# Reshaping a minibinder against a bacterial carrier domain

A methionine lies amid the binding site of this carrier domain-containing protein from Pseudomonadota, in a small hydrophobic patch bordered by charged side chains.

Target: MDISEITERTQKVLGEVGALGVAIETVGENDDLYEAGLTSRASVNVMLALEDEFDIEFPDDMLNRHMFQSISSIRDGISTILEEDS

Starting 70-residue minibinder: PSEKEKDERHLIESTEALLEMLDKKTGGKNGELIAEMEERLESAIGAENIEDRIKYLRELIRDLKRALRQ

Co-folded model of the target and the binder:
Amino acid sequence: MDISEITERTQKVLGEVGALGVAIETVGENDDLYEAGLTSRASVNVMLALEDEFDIEFPDDMLNRHMFQSISSIRDGISTILEEDS
Amino acid sequence: PSEKEKDERHLIESTEALLEMLDKKTGGKNGELIAEMEERLESAIGAENIEDRIKYLRELIRDLKRALRQ
């Protein structure tokens, strides 16, 4: 799965469950998601939805505030996990 | 606040959200499990140094996440 597909599916999940209050298409790849409206509760919903979307389990050391800081940070974390499975 | 303090706060809030979700999923019928997880949260927050608090919170989040999926 390439980076472009991971990014698109991450954006889909954020738009569906992130509760950002803005259209996900208006959020830049490196924009701070917490400033865009992401709450800690929503980040948990996003994390769980991403695990279902990609059929992965985030390891304990990825469960930090920084991982959900931006679309790019989420994409990079998922890409790392998927590369390890390949 | 430091990056570790921001991480700790995020982990505490995430834990509280997961506990609420678990209690809701069980319809309040597994109060013993919820009480056990709440006791673990109190113990994690009570740890003397921030590195231990973060470690214990991450372990608790892992266990809550897995409990939700059973």

All complexes here were modelled, and the binding outcomes were predicted from them rather than measured.

The methionine is target M47, with V44 and L48 beside it. Binder helix 1 ran past target R65, S40 and R41 to this patch, while helix 3 faced target E51, D52, E57 and D60. Each design added swaps to the baseline, the best binder so far, and only an improvement was carried forward.

## 1. K4E/H10F/G31S

The K4E/H10F/G31S variant was predicted to keep the baseline's affinity. Binder F10 retained the histidine's contacts with target N64 and R65 and also reached F68, without evident benefit. Binder positions 4 and 31 made no steady contact.

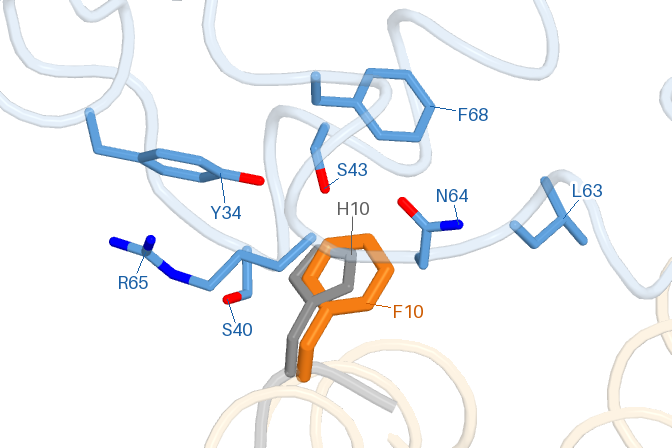
H10F near target N64, R65 and F68, with the old side chain gray, the new one orange and target residues blue. In every panel, a dashed line is a polar contact in that particular model; the description keeps to bonds found in a majority of the models.

## 2. K25H/K65R

Predicted affinity following K25H/K65R turned out lower. Like the lysine, binder R65 paired with target E51 and hydrogen-bonded to the F58 backbone, but it no longer packed against E51. Binder position 25 lay outside the interface, so the arginine was the likelier cause, though it was not isolated.

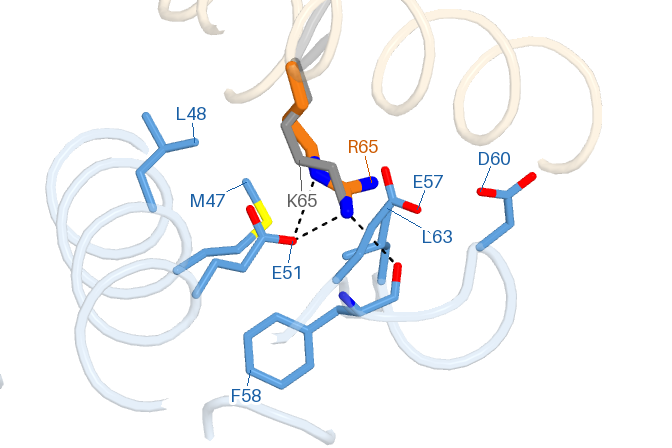
K65R among target M47, L48, E51 and F58.

## 3. E20D/R69K

Modelled binding under E20D/R69K was preserved. The shorter binder D20 still reached target R41. Binder K69 kept the salt bridge to target E51 but let go of D52 and the L48 backbone, suggesting that those links were dispensable here.

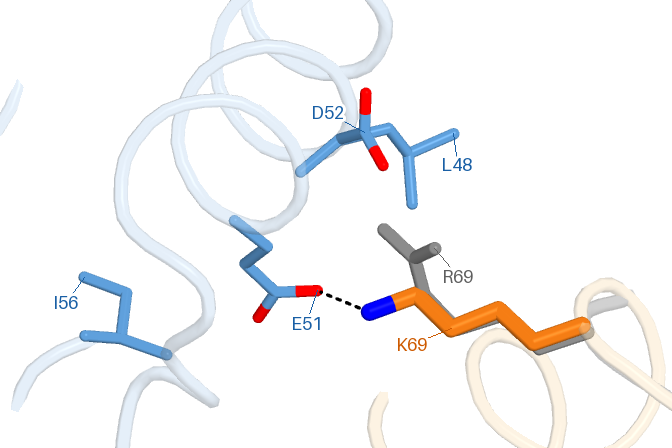
R69K beside target L48, E51 and D52.

## 4. M21F/R62K

The M21F/R62K variant underperformed the baseline in predicted binding. Binder F21 left target L48 for R41, V44 and N45, and binder K62 touched target D60 without the former salt bridge. Binder R66 also lost its pairing with target E57. Either swap could have been responsible.

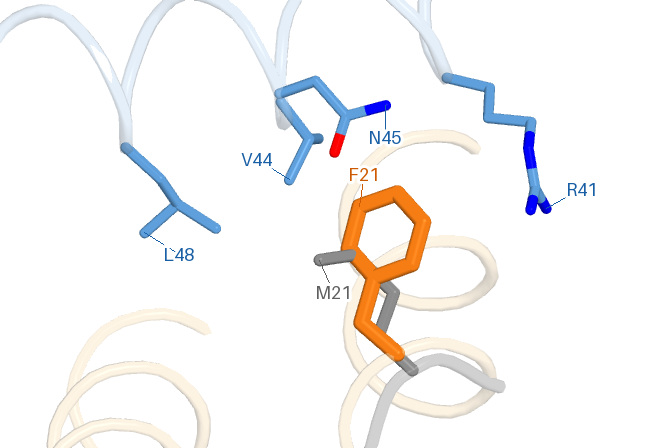
M21F near target R41, V44, N45 and L48.

## 5. L18F/R58Y/R62Y

Against the baseline, L18F/R58Y/R62Y tied on computed affinity. Binder F18 added target M47 to its V44 contact, binder Y58 shifted from target D60 to N64, and binder Y62 rested on D60 with no charge to pair. Extra packing may have offset the lost salt bridge.

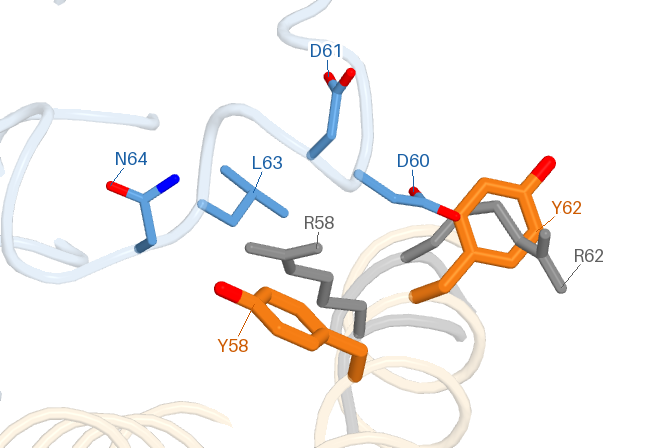
R58Y and R62Y near target D60, L63 and N64.

## 6. E13K/R62F/R69L

For E13K/R62F/R69L, the prediction was no real difference. Binder K13 lost the hydrogen bond to target S40, and binder L69 gave up the salt bridges to target E51 and D52. The ring of binder F62 spread across target E57, P59, D60 and L63, perhaps compensating.

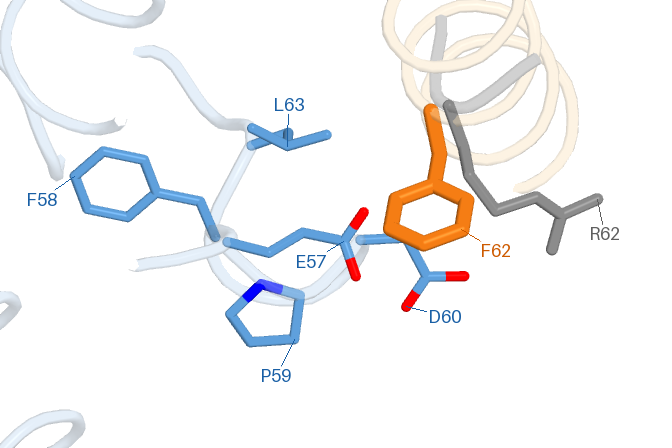
R62F beside target E57, P59, D60 and L63.

## 7. H10V/R58K

The H10V/R58K variant was predicted to lose affinity. The smaller binder V10 touched target R65 but no longer N64, while binder K58 added target L63 to its D60 contact. Removing the ring may have hurt, although design 6 lost the same N64 contact and tied.

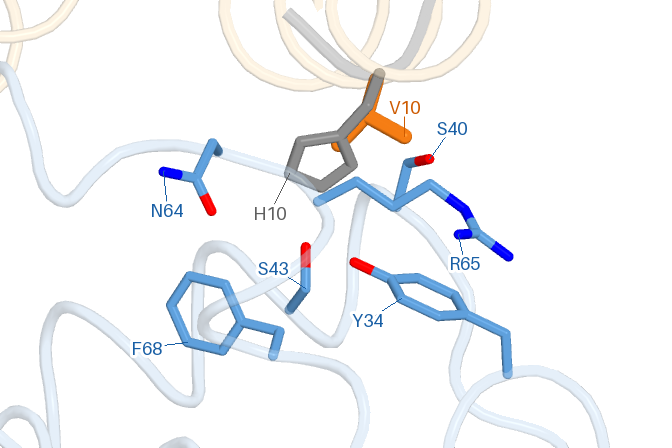
H10V near target S40, N64 and R65.

## 8. E20Q/M21I/K65N

Computed affinity following E20Q/M21I/K65N turned out far lower. Binder K65 had laid its carbon chain over target M47 and L48, with its amine at E51 and the F58 backbone. A short, neutral asparagine held none of these firmly, probably a major cost. However, binder Q20 also reduced the target R41 salt bridge to a hydrogen bond, and binder I21 only grazed the patch.

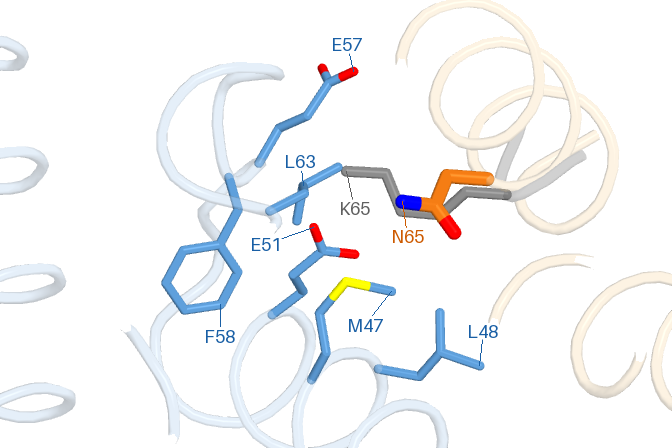
K65N among target M47, L48, E51 and F58.

## 9. R58Q/R66H

Predicted binding under R58Q/R66H was improved, and this became the baseline. Binder Q58 stayed against target D60 and gained a hydrogen bond to the L63 backbone, a natural partner for an amide. Binder H66 replaced the salt bridge to target E57 with a hydrogen bond. Neither swap was tested alone, so the gain belonged to the pair.

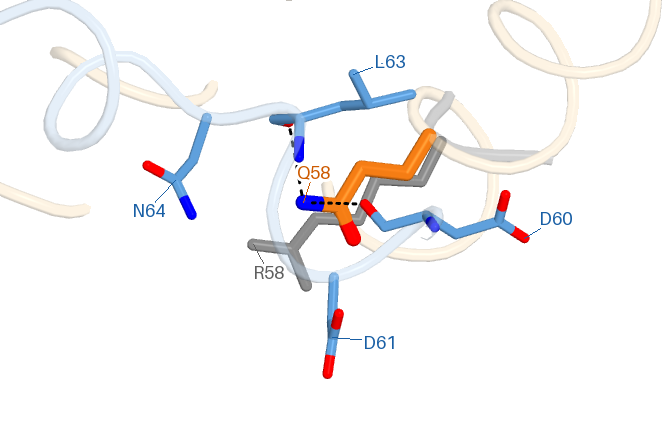
R58Q beside target D60, L63 and N64.

## 10. I12T/K65R

The I12T/K65R variant fell short of the baseline in modelled binding. Binder R65 kept the salt bridges to target E51 and E57 and bonded to the F58 backbone, but its packing shrank from M47, L48, E51 and E57 to M47 alone. Binder position 12 had no steady target contact, though threonine there might have weakened the helix.

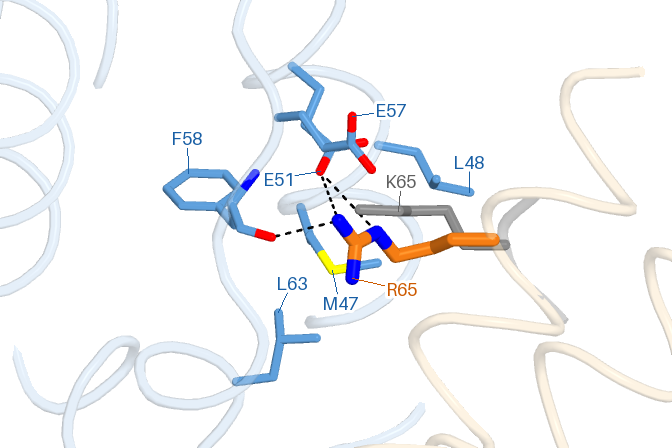
K65R among target M47, L48, E51 and E57.

## 11. E13S/A17E/R69W

Against the baseline, E13S/A17E/R69W lost on predicted affinity. Binder E17 and its neighbour E16 gained salt bridges to target R41. That apparently did not make up for binder S13 losing hold of target S40 and binder W69 abandoning target L48, E51 and D52.

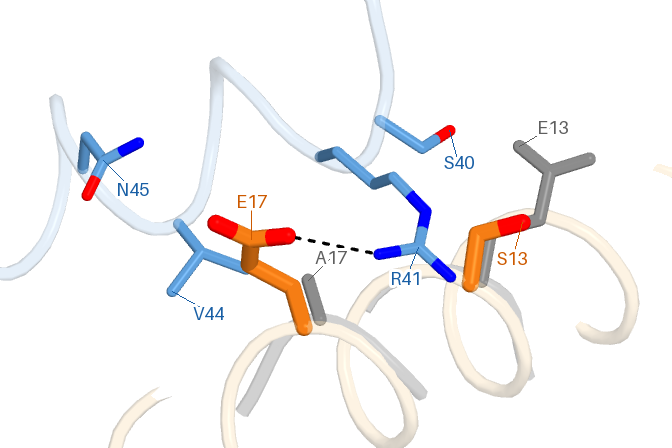
A17E and E13S near target S40, R41 and V44.

## 12. E13D/L18V/Q58T

For E13D/L18V/Q58T, the computed call was about even. Binder D13 only brushed target S40, binder V18 still met target V44, and binder T58 traded the backbone hydrogen bond at target L63 for packing. That bond therefore seemed replaceable.

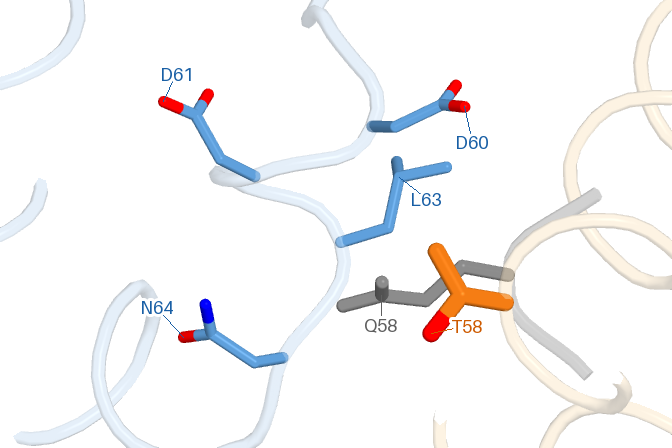
Q58T beside target D60 and L63.

## 13. D7P/E13L

The D7P/E13L variant lost affinity in the prediction. Binder P7 gave up the aspartate's hydrogen bond to the target R65 backbone, and binder L13 touched target S40 without bonding to it. Proline, which lacks a backbone NH, may also have strained helix 1.

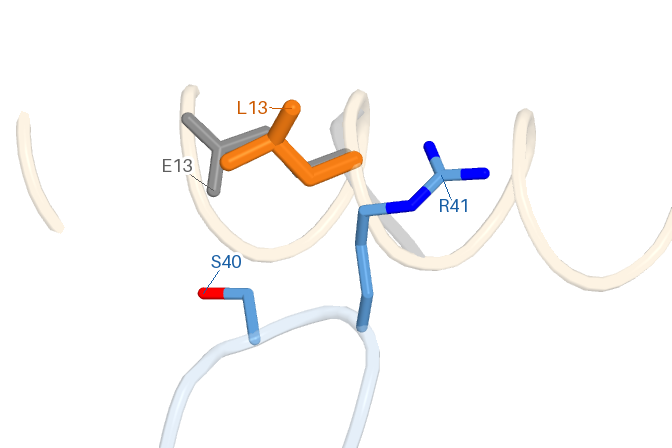
E13L beside target S40 and R41.

## 14. K6Q/E59A

Expected affinity following K6Q/E59A was essentially unchanged. Binder K6 had sat close to target R65, positive against positive, and glutamine made a hydrogen bond there instead. The contacts did not explain why this failed to help. Binder position 59 only skimmed target D60, before and after.

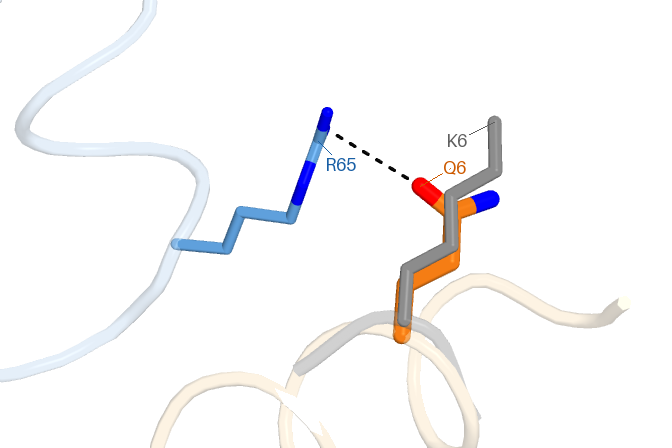
K6Q next to target R65.

## 15. L11F/Q58R/R69I

The L11F/Q58R/R69I variant trailed the baseline in predicted binding. Binder F11 settled against target L63 and N64, but binder H10 lost its contact with N64. Binder R58 bonded to the target backbone at D60 instead of L63, and binder I69 left target E51 and D52. Since leucine at 69 had been tolerated, the loss may have reflected the combination.

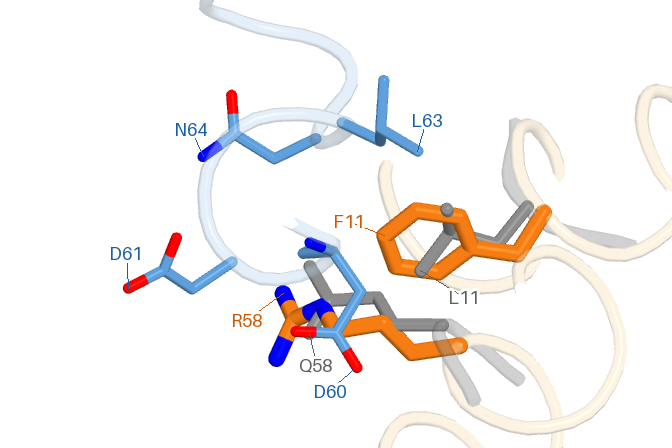
Q58R and L11F near target D60, L63 and N64.

## 16. D7S/A17L/K65R

Against the baseline, D7S/A17L/K65R lost heavily on computed affinity. Binder S7 dropped the hydrogen bond to the target R65 backbone, while the binder's new arginine lost target L48 and E57. Binder L17 added target V44 to its R41 contact. Loosening separate parts of the interface together might explain the size of the fall.

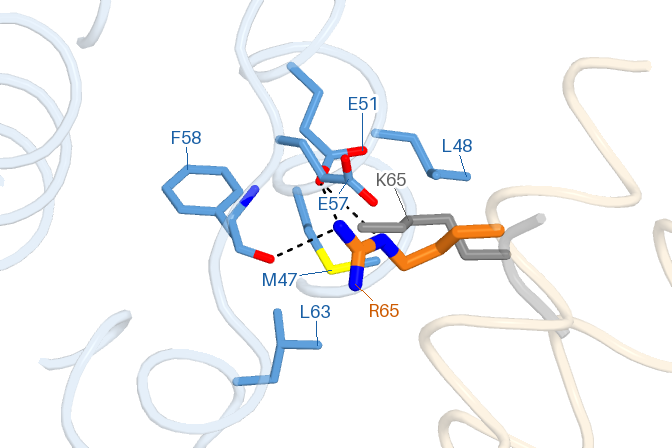
K65R near target M47, E51, E57 and F58.

## 17. K6R/S14Q/K65R

For K6R/S14Q/K65R, the predicted call was better, and all three swaps entered the baseline. Binder S14 had hardly reached the target, whereas Q14 hydrogen-bonded to target S43 and lay against V44. Binder R6 remained near the like charge of target R65, and binder R65 made the same contacts as in design 16. The glutamine was thus a plausible source of the gain, though no design isolated it.

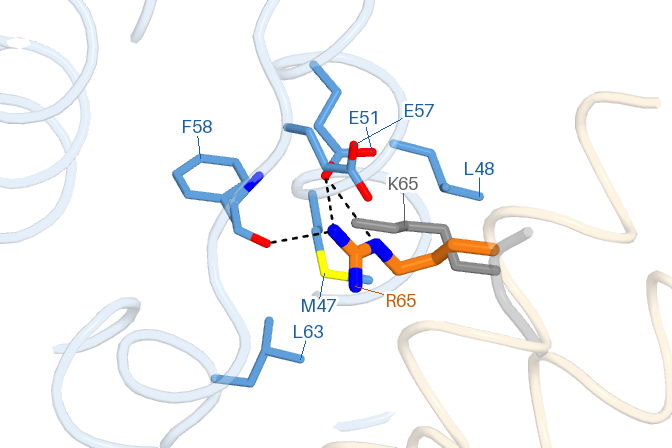
K65R among target M47, L48, E51 and F58.

## 18. E3P/M21L/E32G

The E3P/M21L/E32G variant was predicted to gain affinity, and it became the baseline. Binder positions 3 and 32 made no steady target contact, and binder L21 only grazed target L48, where methionine had packed. Elsewhere, binder A17 picked up target V44 and binder R69 packed against target E51. The helices may have settled differently, but the contacts offered no clear explanation.

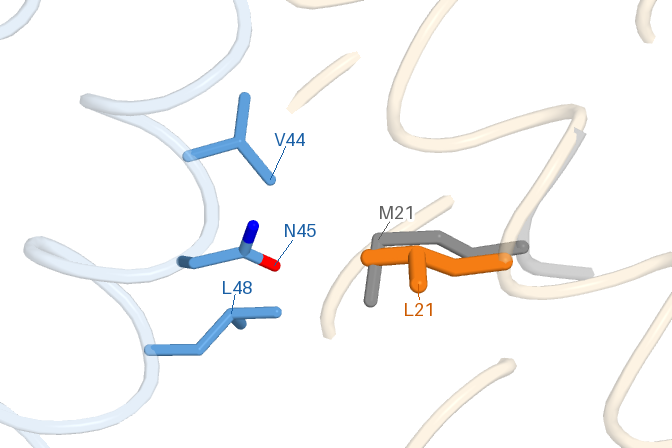
M21L near target V44, N45 and L48.

## What the target wants from a binder

Design 18 was the best overall, with predicted binding far better than at the start. It carried E3P/K6R/S14Q/M21L/E32G/R58Q/K65R/R66H.

Final sequence: PSPKERDERHLIEQTEALLELLDKKTGGKNGGLIAEMEERLESAIGAENIEDRIKYLQELIRDLRHALRQ

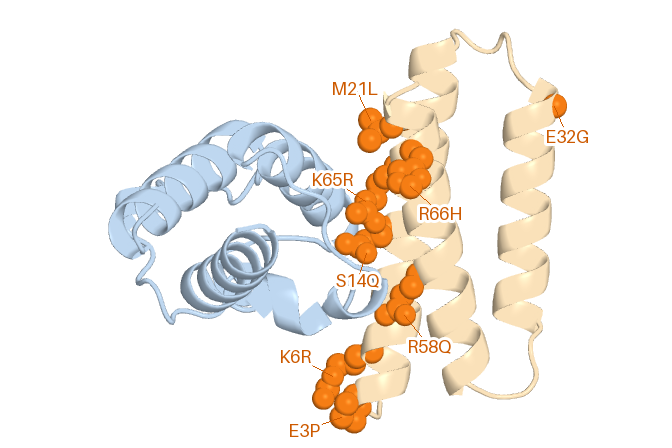
The whole final complex, target pale blue and binder pale orange, with side chains that differ from the start as orange spheres.

On helix 3, the predictions favored a long, positive side chain at binder position 65, able to cross target M47 and reach E51 and the F58 backbone. Lysine served, and arginine appeared in the best design but also in three losing ones. Binder Q58 and H66 together suited the target stretch from E57 to L63, offering hydrogen bonds and packing. Arginines at binder 62 and 69 paired with the target's acids, although designs with an aromatic at 62, or lysine or leucine at 69, held level.

On helix 1, the predictions favored aspartate at binder 7 for the target R65 backbone, a ring at binder 10, glutamine at binder 14 for target S43, and an acid at binder 20 for target R41. Binder A17 and L18 supplied modest hydrophobic cover for target V44.

The swaps to avoid, judging by predicted losses, were a short neutral residue at binder 65, replacement of binder D7, valine at 10, and larger side chains at 17. Every design combined swaps, so each of these preferences remains an inference.